The target is a MarR family transcriptional regulator: MKELKLKRVYLPAAATDGYRILVDRLWPRGLKKEEAAIDLWDKQLAPSTELRKWFAHVPDRFPEFARRYAAELRGNAALAGLAAELGRHEVVTLLFSARDEQHNNAVVLAQVLHDVLAK

The starting binder is a nanobody, numbered sequentially along its chain: EVQLVESGGGVVQPGGSLRLSCAASGFTIDWQTMYWYRQAAGIERELIASIDISGIPDYVKSVKGRFTISRDNSENTMYLQMNSLRAEDTGLYYCATRALDPDEMVVGKHWGQGTLVTVSS

In silico complex, binder last:
């Protein structure tokens, strides 16, 4: 893997996205699976339902959300499998539905995946 | 606009101490993995310490027990306390992070300019 990108899933798919992975637990509202161009839906590594509901996209909660989500990922056996899948592609795009492009689960997951891949 | 500025380097005798600072701007450090690297003359930068998103530090064997990474979220600044310095600790010290570039939507590595540490008798 040479590039790990992030993109709102509602934006049009592009060839430059490479391998497209949806990382939300819930399917994006109003998006048809046939039109989504999603190569992998990895809900196993999404934040727990409890953490997602607590965060509720409140920006002031993001630092604590990031810490708690990183801890969930550290204990998740599926993390190594996703990191290995990333290694099979030159470009990977993590897809998310949140409106806040800077304070969401995909941003945290990307940092954790970079840490895993650096080892 | 992710920027990292190191300071606190200088000349010190073996066995001495220094504290390096890494002032961050353009992001908040309290939920970022932060790194210290060093580069001796003629070799590539080596990772020596990190503090992860959860605040858990990690060290390479050569500095473990002598160096302490920490951060002050209110000052948006990371520190490296270096004790029991040795000649082989001489080098250019860099802080680094992985941060989202919101214009490109890529999480990438960002470096400071480096601060020089010289340990000499």
């Amino acid at each position: 893997m040479k590039e790990l990108k992030l993109k709102r899933v509602y934006l049009p798919a592009a060839a430059t996205d490479g391998y497209r992975i949806l990382v939300d637990r819930l399917w994006p509202r109003g998006l048809k699976k046939e039109e989504a161009a999603i190569d992998l839906w990895d809900k196993q590594l999404a934040p727990s339902t409890e953490l997602r509901k607590w965060f509720a996209h409140v920006p002031d909660r993001f630092p604590e959300f990031a810490r708690r989500y990183a801890a969930e990922l550290r204990g998740n056996a599926a993390l190594a499998g996703l990191a290995a899948e990333l290694g099979r592609h030159e470009v990977v795009t993590l897809l998310f539905s949140a409106r806040d492009e800077q304070h969401n689960n995909a941003v945290v997951l990307a940092q954790v995946l970079h840490d895993v891949l650096a080892k | 606009e992710v920027q990292l500025v190191e300071s606190g380097g200088g000349v010190v005798q073996p066995g001495g101490s220094l504290r390096l600072s890494c002032a961050a701007s353009g992001f908040t450090i309290d939920w970022q993995t932060m790194y210290w690297y060093r580069q001796a003359a003629g070799i590539e930068r080596e990772l020596i310490a990190s503090i992860d998103i959860s605040g858990i530090p990690d060290y390479v064997k050569s500095v473990k027990g002598r160096f302490t990474i920490s951060r002050d979220n209110s000052e948006n600044t990371m520190y490296l306390q270096m004790n029991s310095l040795r000649a082989e600790d001489t080098g250019l010290y860099y802080c680094a992070t992985r941060a989202l570039d919101p214009d490109e939507m890529v999480v990438g590595k960002h470096w400071g300019q480096g601060t020089l540490v010289t340990v000499s008798s």

All structures and binding effects here come from computation rather than experiment.

Step 1 changes methionine 105 to isoleucine in the binder's CDR3, and predicted affinity decreases sharply. Met105 lies against target Leu6, Phe96 and Glu101, and its backbone hydrogen-bonds to that of Leu6. The variant cannot be placed reliably on the target. Both side chains are hydrophobic, so the difference is probably one of shape: isoleucine is shorter and branches close to the backbone. The starting design remains the parent sequence, the best so far and the base for the next step.

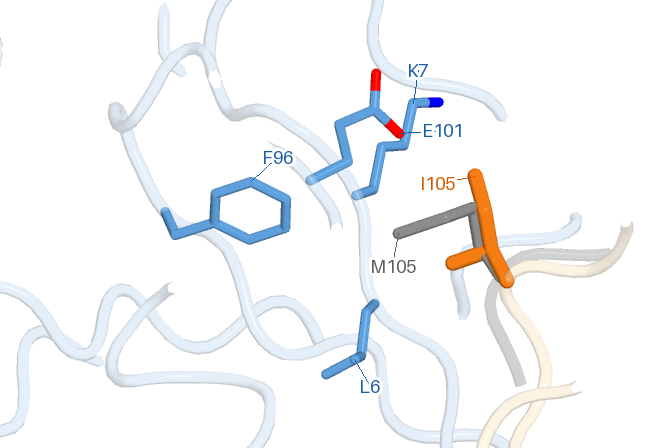
Methionine 105 to isoleucine, with the old side chain in gray, the new one in orange, and target Leu6, Lys7, Phe96 and Glu101 in blue. The close-ups each come from a single predicted structure, whose polar contacts are dashed; the description keeps to bonds found in a majority of the models.

Step 2, leucine 100 to isoleucine in CDR3, gives a predicted loss. The side chain moves from target Gln102 to target Leu6 and Val107. The loop picks up contacts elsewhere, but binder Met105 leaves target Phe96, and binder Val107 loses its contact with target Ala110 and its hydrogen bond to His114. Moving a single methyl branch seems enough to disturb the neighbors, and leucine stays.

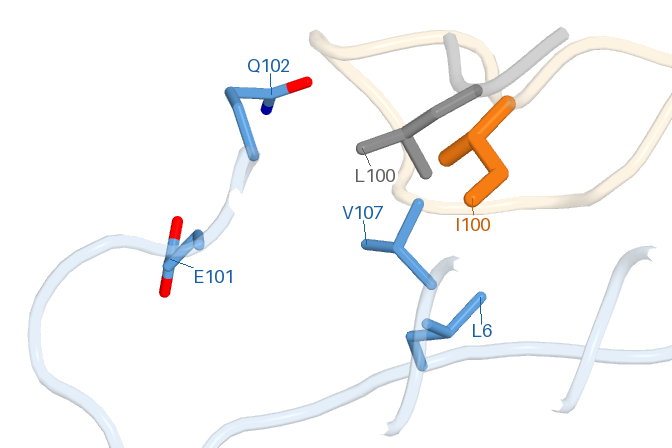
Leucine 100 to isoleucine, beside target Leu6, Gln102 and Val107.

Step 3 changes serine 54 to isoleucine in CDR2, and predicted affinity increases. Serine hydrogen-bonds to target Arg74, whereas isoleucine rests on Ala70, Ala71 and Arg74 along the same helix. Alanines and the hydrocarbon stem of an arginine make a nonpolar surface, and covering it is apparently worth more than the hydrogen bond. This variant becomes the parent sequence.

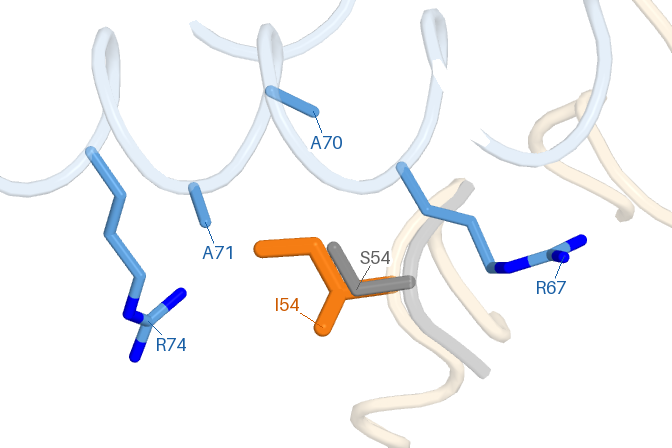
Serine 54 to isoleucine, with target Arg67, Ala70, Ala71 and Arg74.

Step 4 combines isoleucine 53 to glutamate in CDR2 with valine 107 to glutamine in CDR3, for a large predicted loss. In the parent sequence, Ile53 covers target Ala66, Arg67 and Ala70, while binder Val107 sits against target Ala110 and His114. No dependable complex emerges for the variant. Polar groups are likely costly to bury on these patches, though the pair cannot tell us which matters more. Neither is kept.

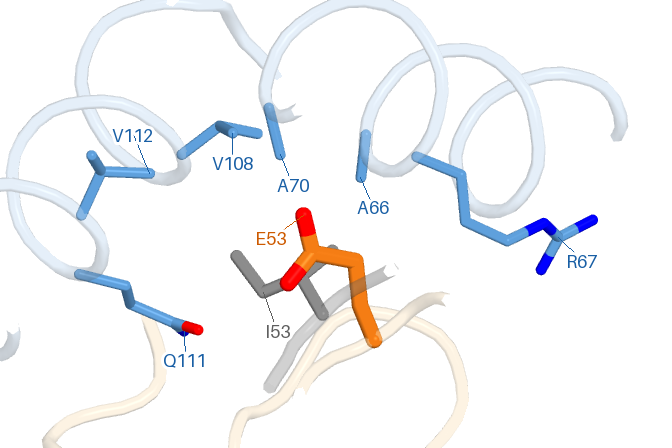
Isoleucine 53 to glutamate, overlaid on the parent's pose near target Ala66, Arg67, Ala70 and Gln111.

In step 5, threonine 33 to glutamate in CDR1 accompanies arginine 98 to histidine in CDR3, and predicted binding is greatly reduced. Thr33 hydrogen-bonds to target Asp115, and Arg98 touches target His114 and makes a backbone hydrogen bond to Gln111. The variant has no trustworthy pose to inspect. Glutamate might be repelled by Asp115, and histidine might lack arginine's reach. Both are dropped.

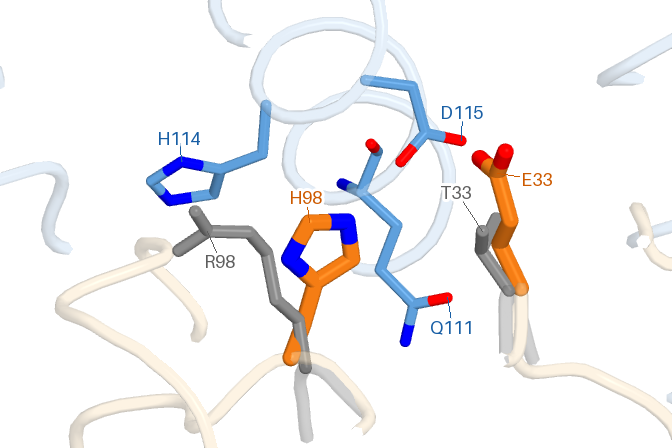
Threonine 33 to glutamate and arginine 98 to histidine, overlaid on the parent's pose with target Gln111, His114 and Asp115.

Step 6 pairs tyrosine 35 to asparagine in CDR1 with leucine 100 to asparagine, and predicted affinity falls steeply. The shorter Asn35 loses tyrosine's hydrogen bond to target Asp115. Asn100 touches target Leu6 instead of Gln102, placing an amide against a hydrocarbon side chain. Either substitution could contribute, and the parent sequence stands.

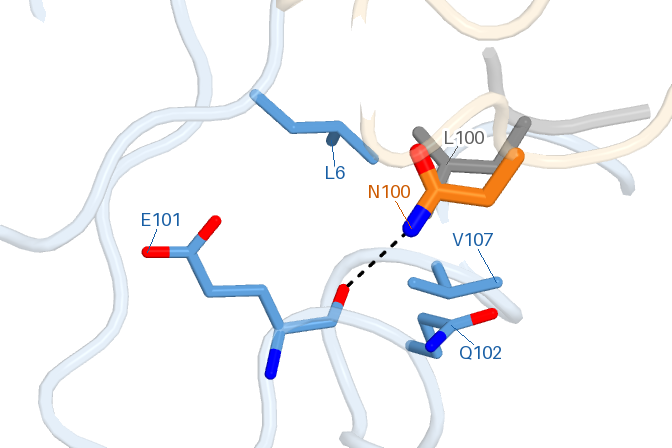
Leucine 100 to asparagine, among target Leu6, Glu101, Gln102 and Val107.

Step 7 pairs tyrosine 35 to asparagine with glycine 108 to proline in CDR3, and the result is a predicted gain. The contacts do not explain it: the bond from position 35 to target Asp115 disappears, binder Val107 loses packing against target Ala110 and His114, and neither residue at 108 keeps a steady hold on the target. Proline may stiffen the loop usefully, but it is not tested alone. Since Asn35 is tolerated here, suspicion for step 6 shifts toward Asn100. Both Asn35 and Pro108 enter the parent sequence.

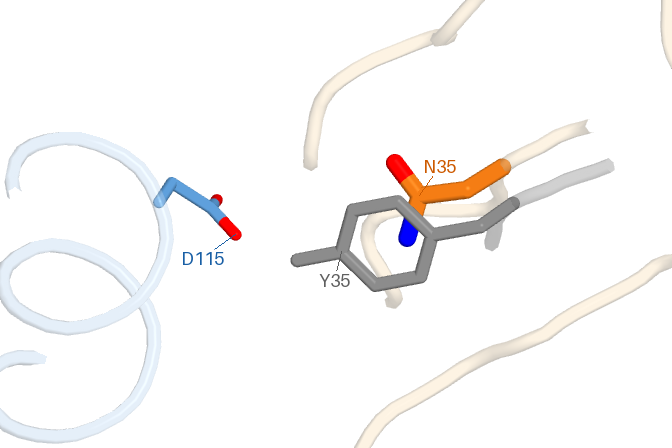
Tyrosine 35 to asparagine, with target Asp115.

Step 8 makes two CDR3 substitutions, alanine 99 to threonine and leucine 100 to tryptophan, and predicted binding is reduced. Position 99 gives up only a glancing contact with target Gln111. Trp100 keeps target Val107, trades Gln102 for Leu6 and hydrogen-bonds to the backbone of Glu101. Meanwhile binder Met105 loses its packing against target Leu6 and Phe96, which suggests that the bulky ring displaces it. The pair is set aside.

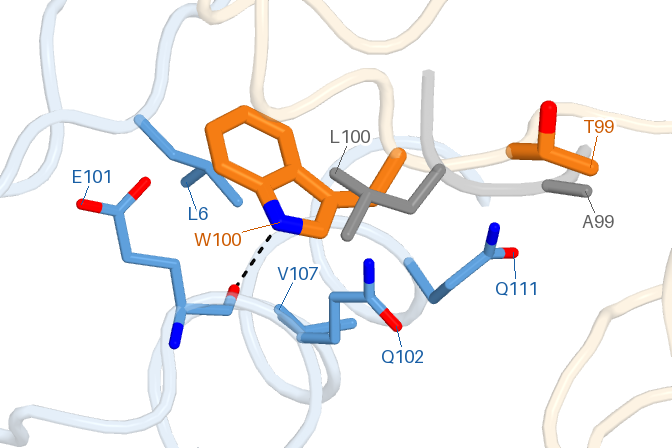
Alanine 99 to threonine and leucine 100 to tryptophan, near target Leu6, Glu101, Gln102, Val107 and Gln111.

Step 9 returns asparagine 35 to tyrosine and changes arginine 98 to tyrosine; predicted binding is improved. Tyr35 both hydrogen-bonds to target Asp115 and leans against it. Tyr98 preserves arginine's backbone bond to target Gln111 and its contact with His114, which an aromatic ring may suit well. Elsewhere, binder Ser50 gains a hydrogen bond to target Lys119, and binder Thr33 exchanges its bond to Asp115 for a backbone bond to Gln111. The credit cannot be divided, and both tyrosines are carried forward.

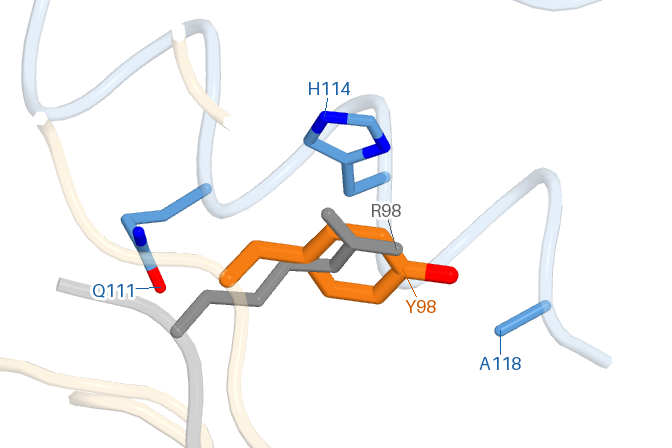
Arginine 98 to tyrosine, beside target Gln111, His114 and Ala118.

Step 10, leucine 100 to histidine with proline 102 to threonine, brings a large predicted loss. Both original CDR3 residues lie on target Gln102, and Leu100 also reaches Leu6. Afterward, His100 meets target Val107 and Thr102 only grazes target Leu4. Binder Asp103 also comes close to target Glu3, so a rearranged loop may be forcing two negative charges together. The parent sequence is retained.

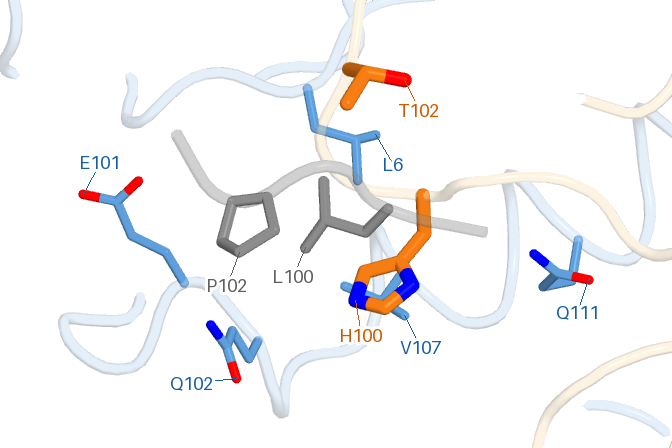
Leucine 100 to histidine and proline 102 to threonine, with target Leu6, Gln102 and Val107.

Step 11 changes tryptophan 31 to tyrosine in CDR1 and leaves predicted binding essentially unchanged. Tryptophan contacts target Phe62 and Val107, while tyrosine contacts Phe62, Pro63 and Ala66. Either aromatic ring seems able to cover the area around Phe62. With no clear gain, Trp31 stays.

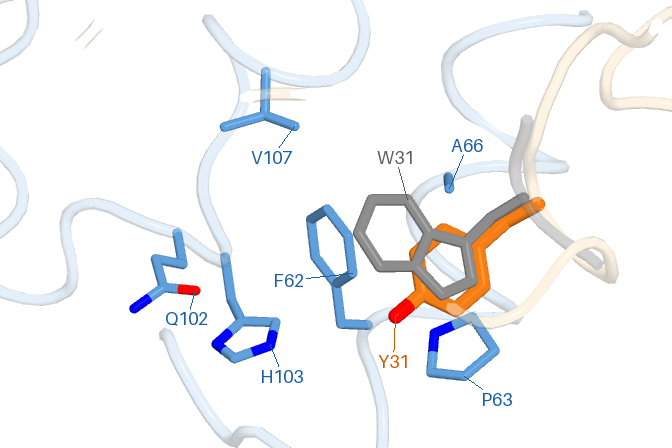
Tryptophan 31 to tyrosine, near target Phe62, Pro63, Ala66 and Val107.

In step 12, isoleucine 53 to aspartate and isoleucine 56 to glutamate, both in CDR2, greatly decrease predicted affinity. Asp53 forms a salt bridge with target Arg74 but gives up isoleucine's packing across Ala66, Arg67, Ala70 and Gln111. Glu56 loses the contact that Ile56 has with Arg74. The new charge pair apparently cannot repay the lost nonpolar contact, and neither acid is kept.

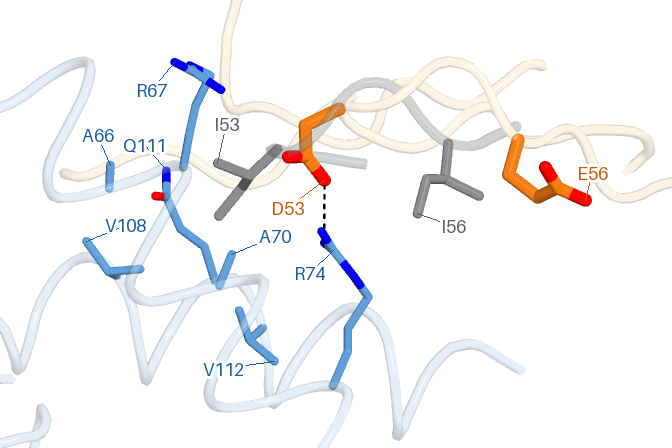
Isoleucine 53 to aspartate and isoleucine 56 to glutamate, with target Ala66, Arg67, Ala70, Arg74 and Gln111.

Step 13 takes serine 50 to tryptophan in CDR2, and the predicted loss is large. Ser50 hydrogen-bonds to target Lys119, and with tryptophan there the binder finds no convincing placement. The likeliest reading is that a large ring does not fit where the small hydroxyl does, so serine remains.

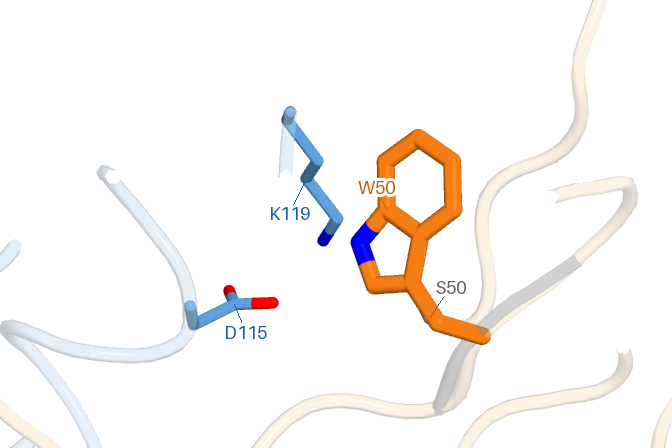
Serine 50 to tryptophan, overlaid on the parent's pose beside target Asp115 and Lys119.

With aspartate 58 to tyrosine in CDR2, step 14 produces no appreciable change in predicted affinity. A salt bridge to target Lys119 gives way to packing against the same lysine. Lysine offers both a charged tip and a hydrocarbon stem, and the two ways of engaging it appear comparable here. The parent sequence keeps Asp58.

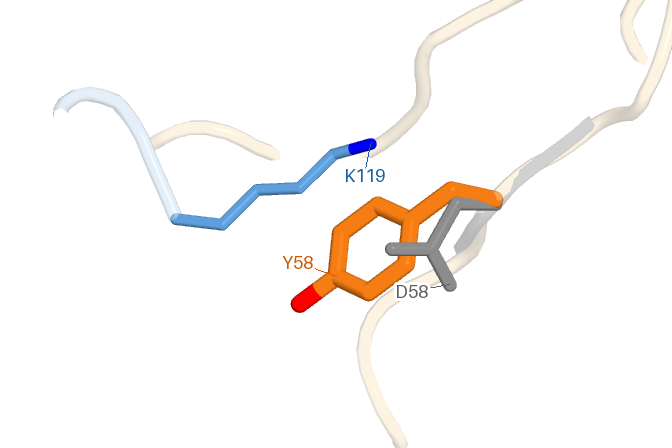
Aspartate 58 to tyrosine, with target Lys119.

Step 15 changes aspartate 30 to glutamate in CDR1, and predicted binding is about the same. Aspartate only brushes target Pro63 and Arg67, while the longer glutamate settles against Pro63. The charge is conserved, and the extra contact is probably too peripheral to matter. The substitution is not adopted.

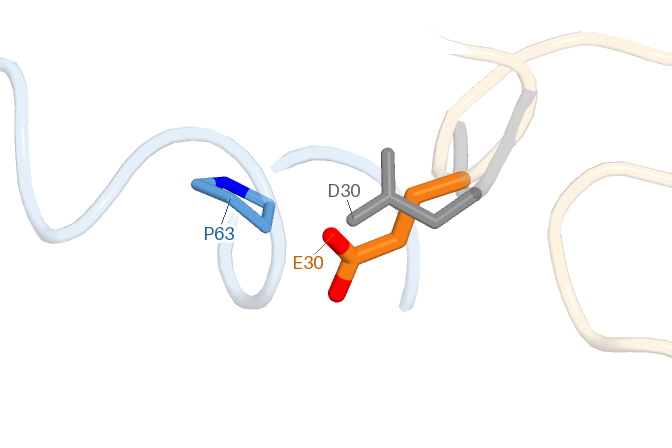
Aspartate 30 to glutamate, next to target Pro63.

In step 16, isoleucine 54 to proline leaves predicted affinity roughly level. Ile54 touches target Ala70 and Ala71 in the parent sequence, and proline retains only Ala70. Read alongside step 3, this suggests that nonpolar contact near Ala70 matters more than the exact side chain supplying it. Ile54 is retained.

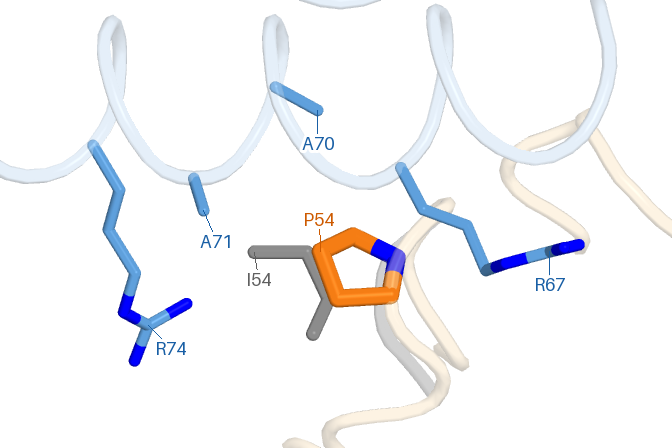
Isoleucine 54 to proline, beside target Arg67, Ala70, Ala71 and Arg74.

Step 17 joins tyrosine 35 to glutamine with isoleucine 56 to glutamate, and predicted binding is strongly reduced. Gln35 loses tyrosine's hold on target Asp115, although Glu56 still lies against target Arg74. The binder shifts as a whole, and its Ser50 no longer bonds to target Lys119. Glu56 also features in the large loss of step 12, which casts suspicion on it without isolating it. Both substitutions are discarded.

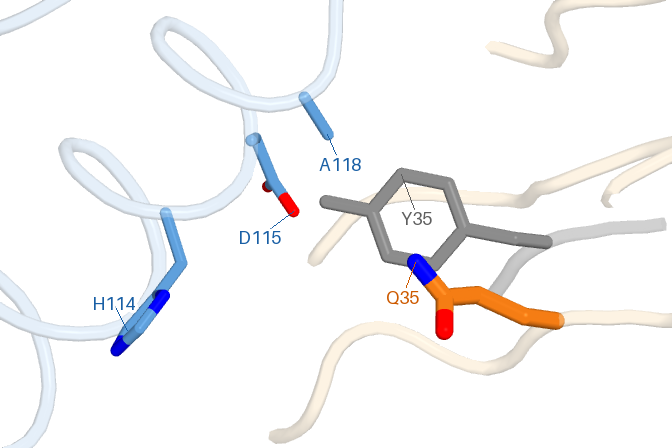
Tyrosine 35 to glutamine, near target His114, Asp115 and Ala118.

Step 18 changes tyrosine 98 to threonine and proline 102 to leucine, and a large predicted loss follows. Tyr98 rests on target His114 and Pro102 on target Gln102, but the variant's position is too uncertain to assign contacts. Threonine may be too short to replace the ring, and leucine may release a loop that proline constrains. The parent sequence stands.

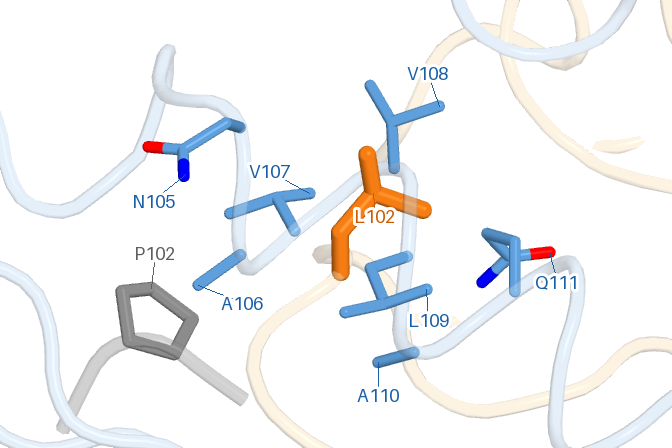
Proline 102 to leucine, overlaid on the parent's pose with target Asn105 through Gln111.

Step 19 combines isoleucine 53 to glycine with valine 107 to arginine, and predicted affinity decreases sharply. Glycine removes the side chain that covers target Ala66, Arg67, Ala70 and Gln111. Binder Val107 nestles among target Leu6, Ala110 and His114, with backbone hydrogen bonds to Leu4 and His114, a setting that probably cannot house a long, charged arginine. No reliable complex is obtained, and neither substitution is kept.

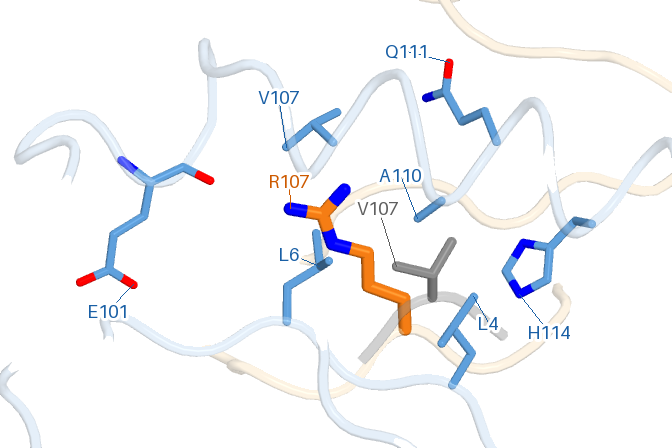
Binder valine 107 to arginine, among target Leu4, Leu6, Ala110 and His114.

The best design overall is the parent sequence from step 9, with predicted binding far better than at the start. It carries serine 54 to isoleucine, arginine 98 to tyrosine and glycine 108 to proline: EVQLVESGGGVVQPGGSLRLSCAASGFTIDWQTMYWYRQAAGIERELIASIDIIGIPDYVKSVKGRFTISRDNSENTMYLQMNSLRAEDTGLYYCATYALDPDEMVVPKHWGQGTLVTVSS

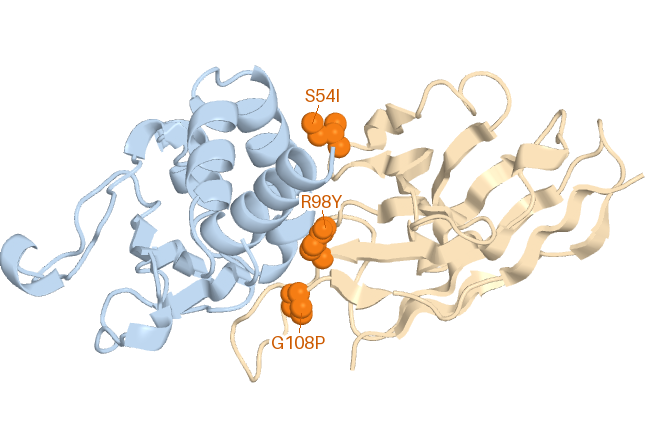
The whole final complex, with the target in pale blue, the binder in pale orange and the side chains that differ from the start as orange spheres.

Against this target, the predictions favor a CDR3 that pairs its backbone with the target strand at Leu4 and Leu6 and presents well-fitted nonpolar side chains. Methionine at binder position 105 and leucine at 100 are each preferred even to isoleucine. Binder Pro102 and Val107 also look worth keeping, though they are replaced only in paired substitutions. In CDR2, the predictions favor nonpolar cover for the target helix from Ala66 to Arg74: isoleucine or proline at 54 and, again on paired evidence, isoleucine at 53 and 56, alongside the salt bridge from binder Asp52 to Arg74.

Along the target stretch from Gln111 to Lys119, the favored binder offers hydrogen bonds from Thr33, Tyr35 and a small Ser50, with Tyr98 against target His114. The separate contributions of the two tyrosines and of binder Pro108 remain unresolved. There is latitude for tryptophan or tyrosine at binder position 31, either acid at 30, and aspartate or tyrosine at 58. The predictions argue against bulk at 50, against reshaping CDR3 in ways that pull Met105 off target Phe96, and against trading the nonpolar contacts of binder positions 53, 56 and 107 for polar or charged groups, even where a salt bridge is on offer.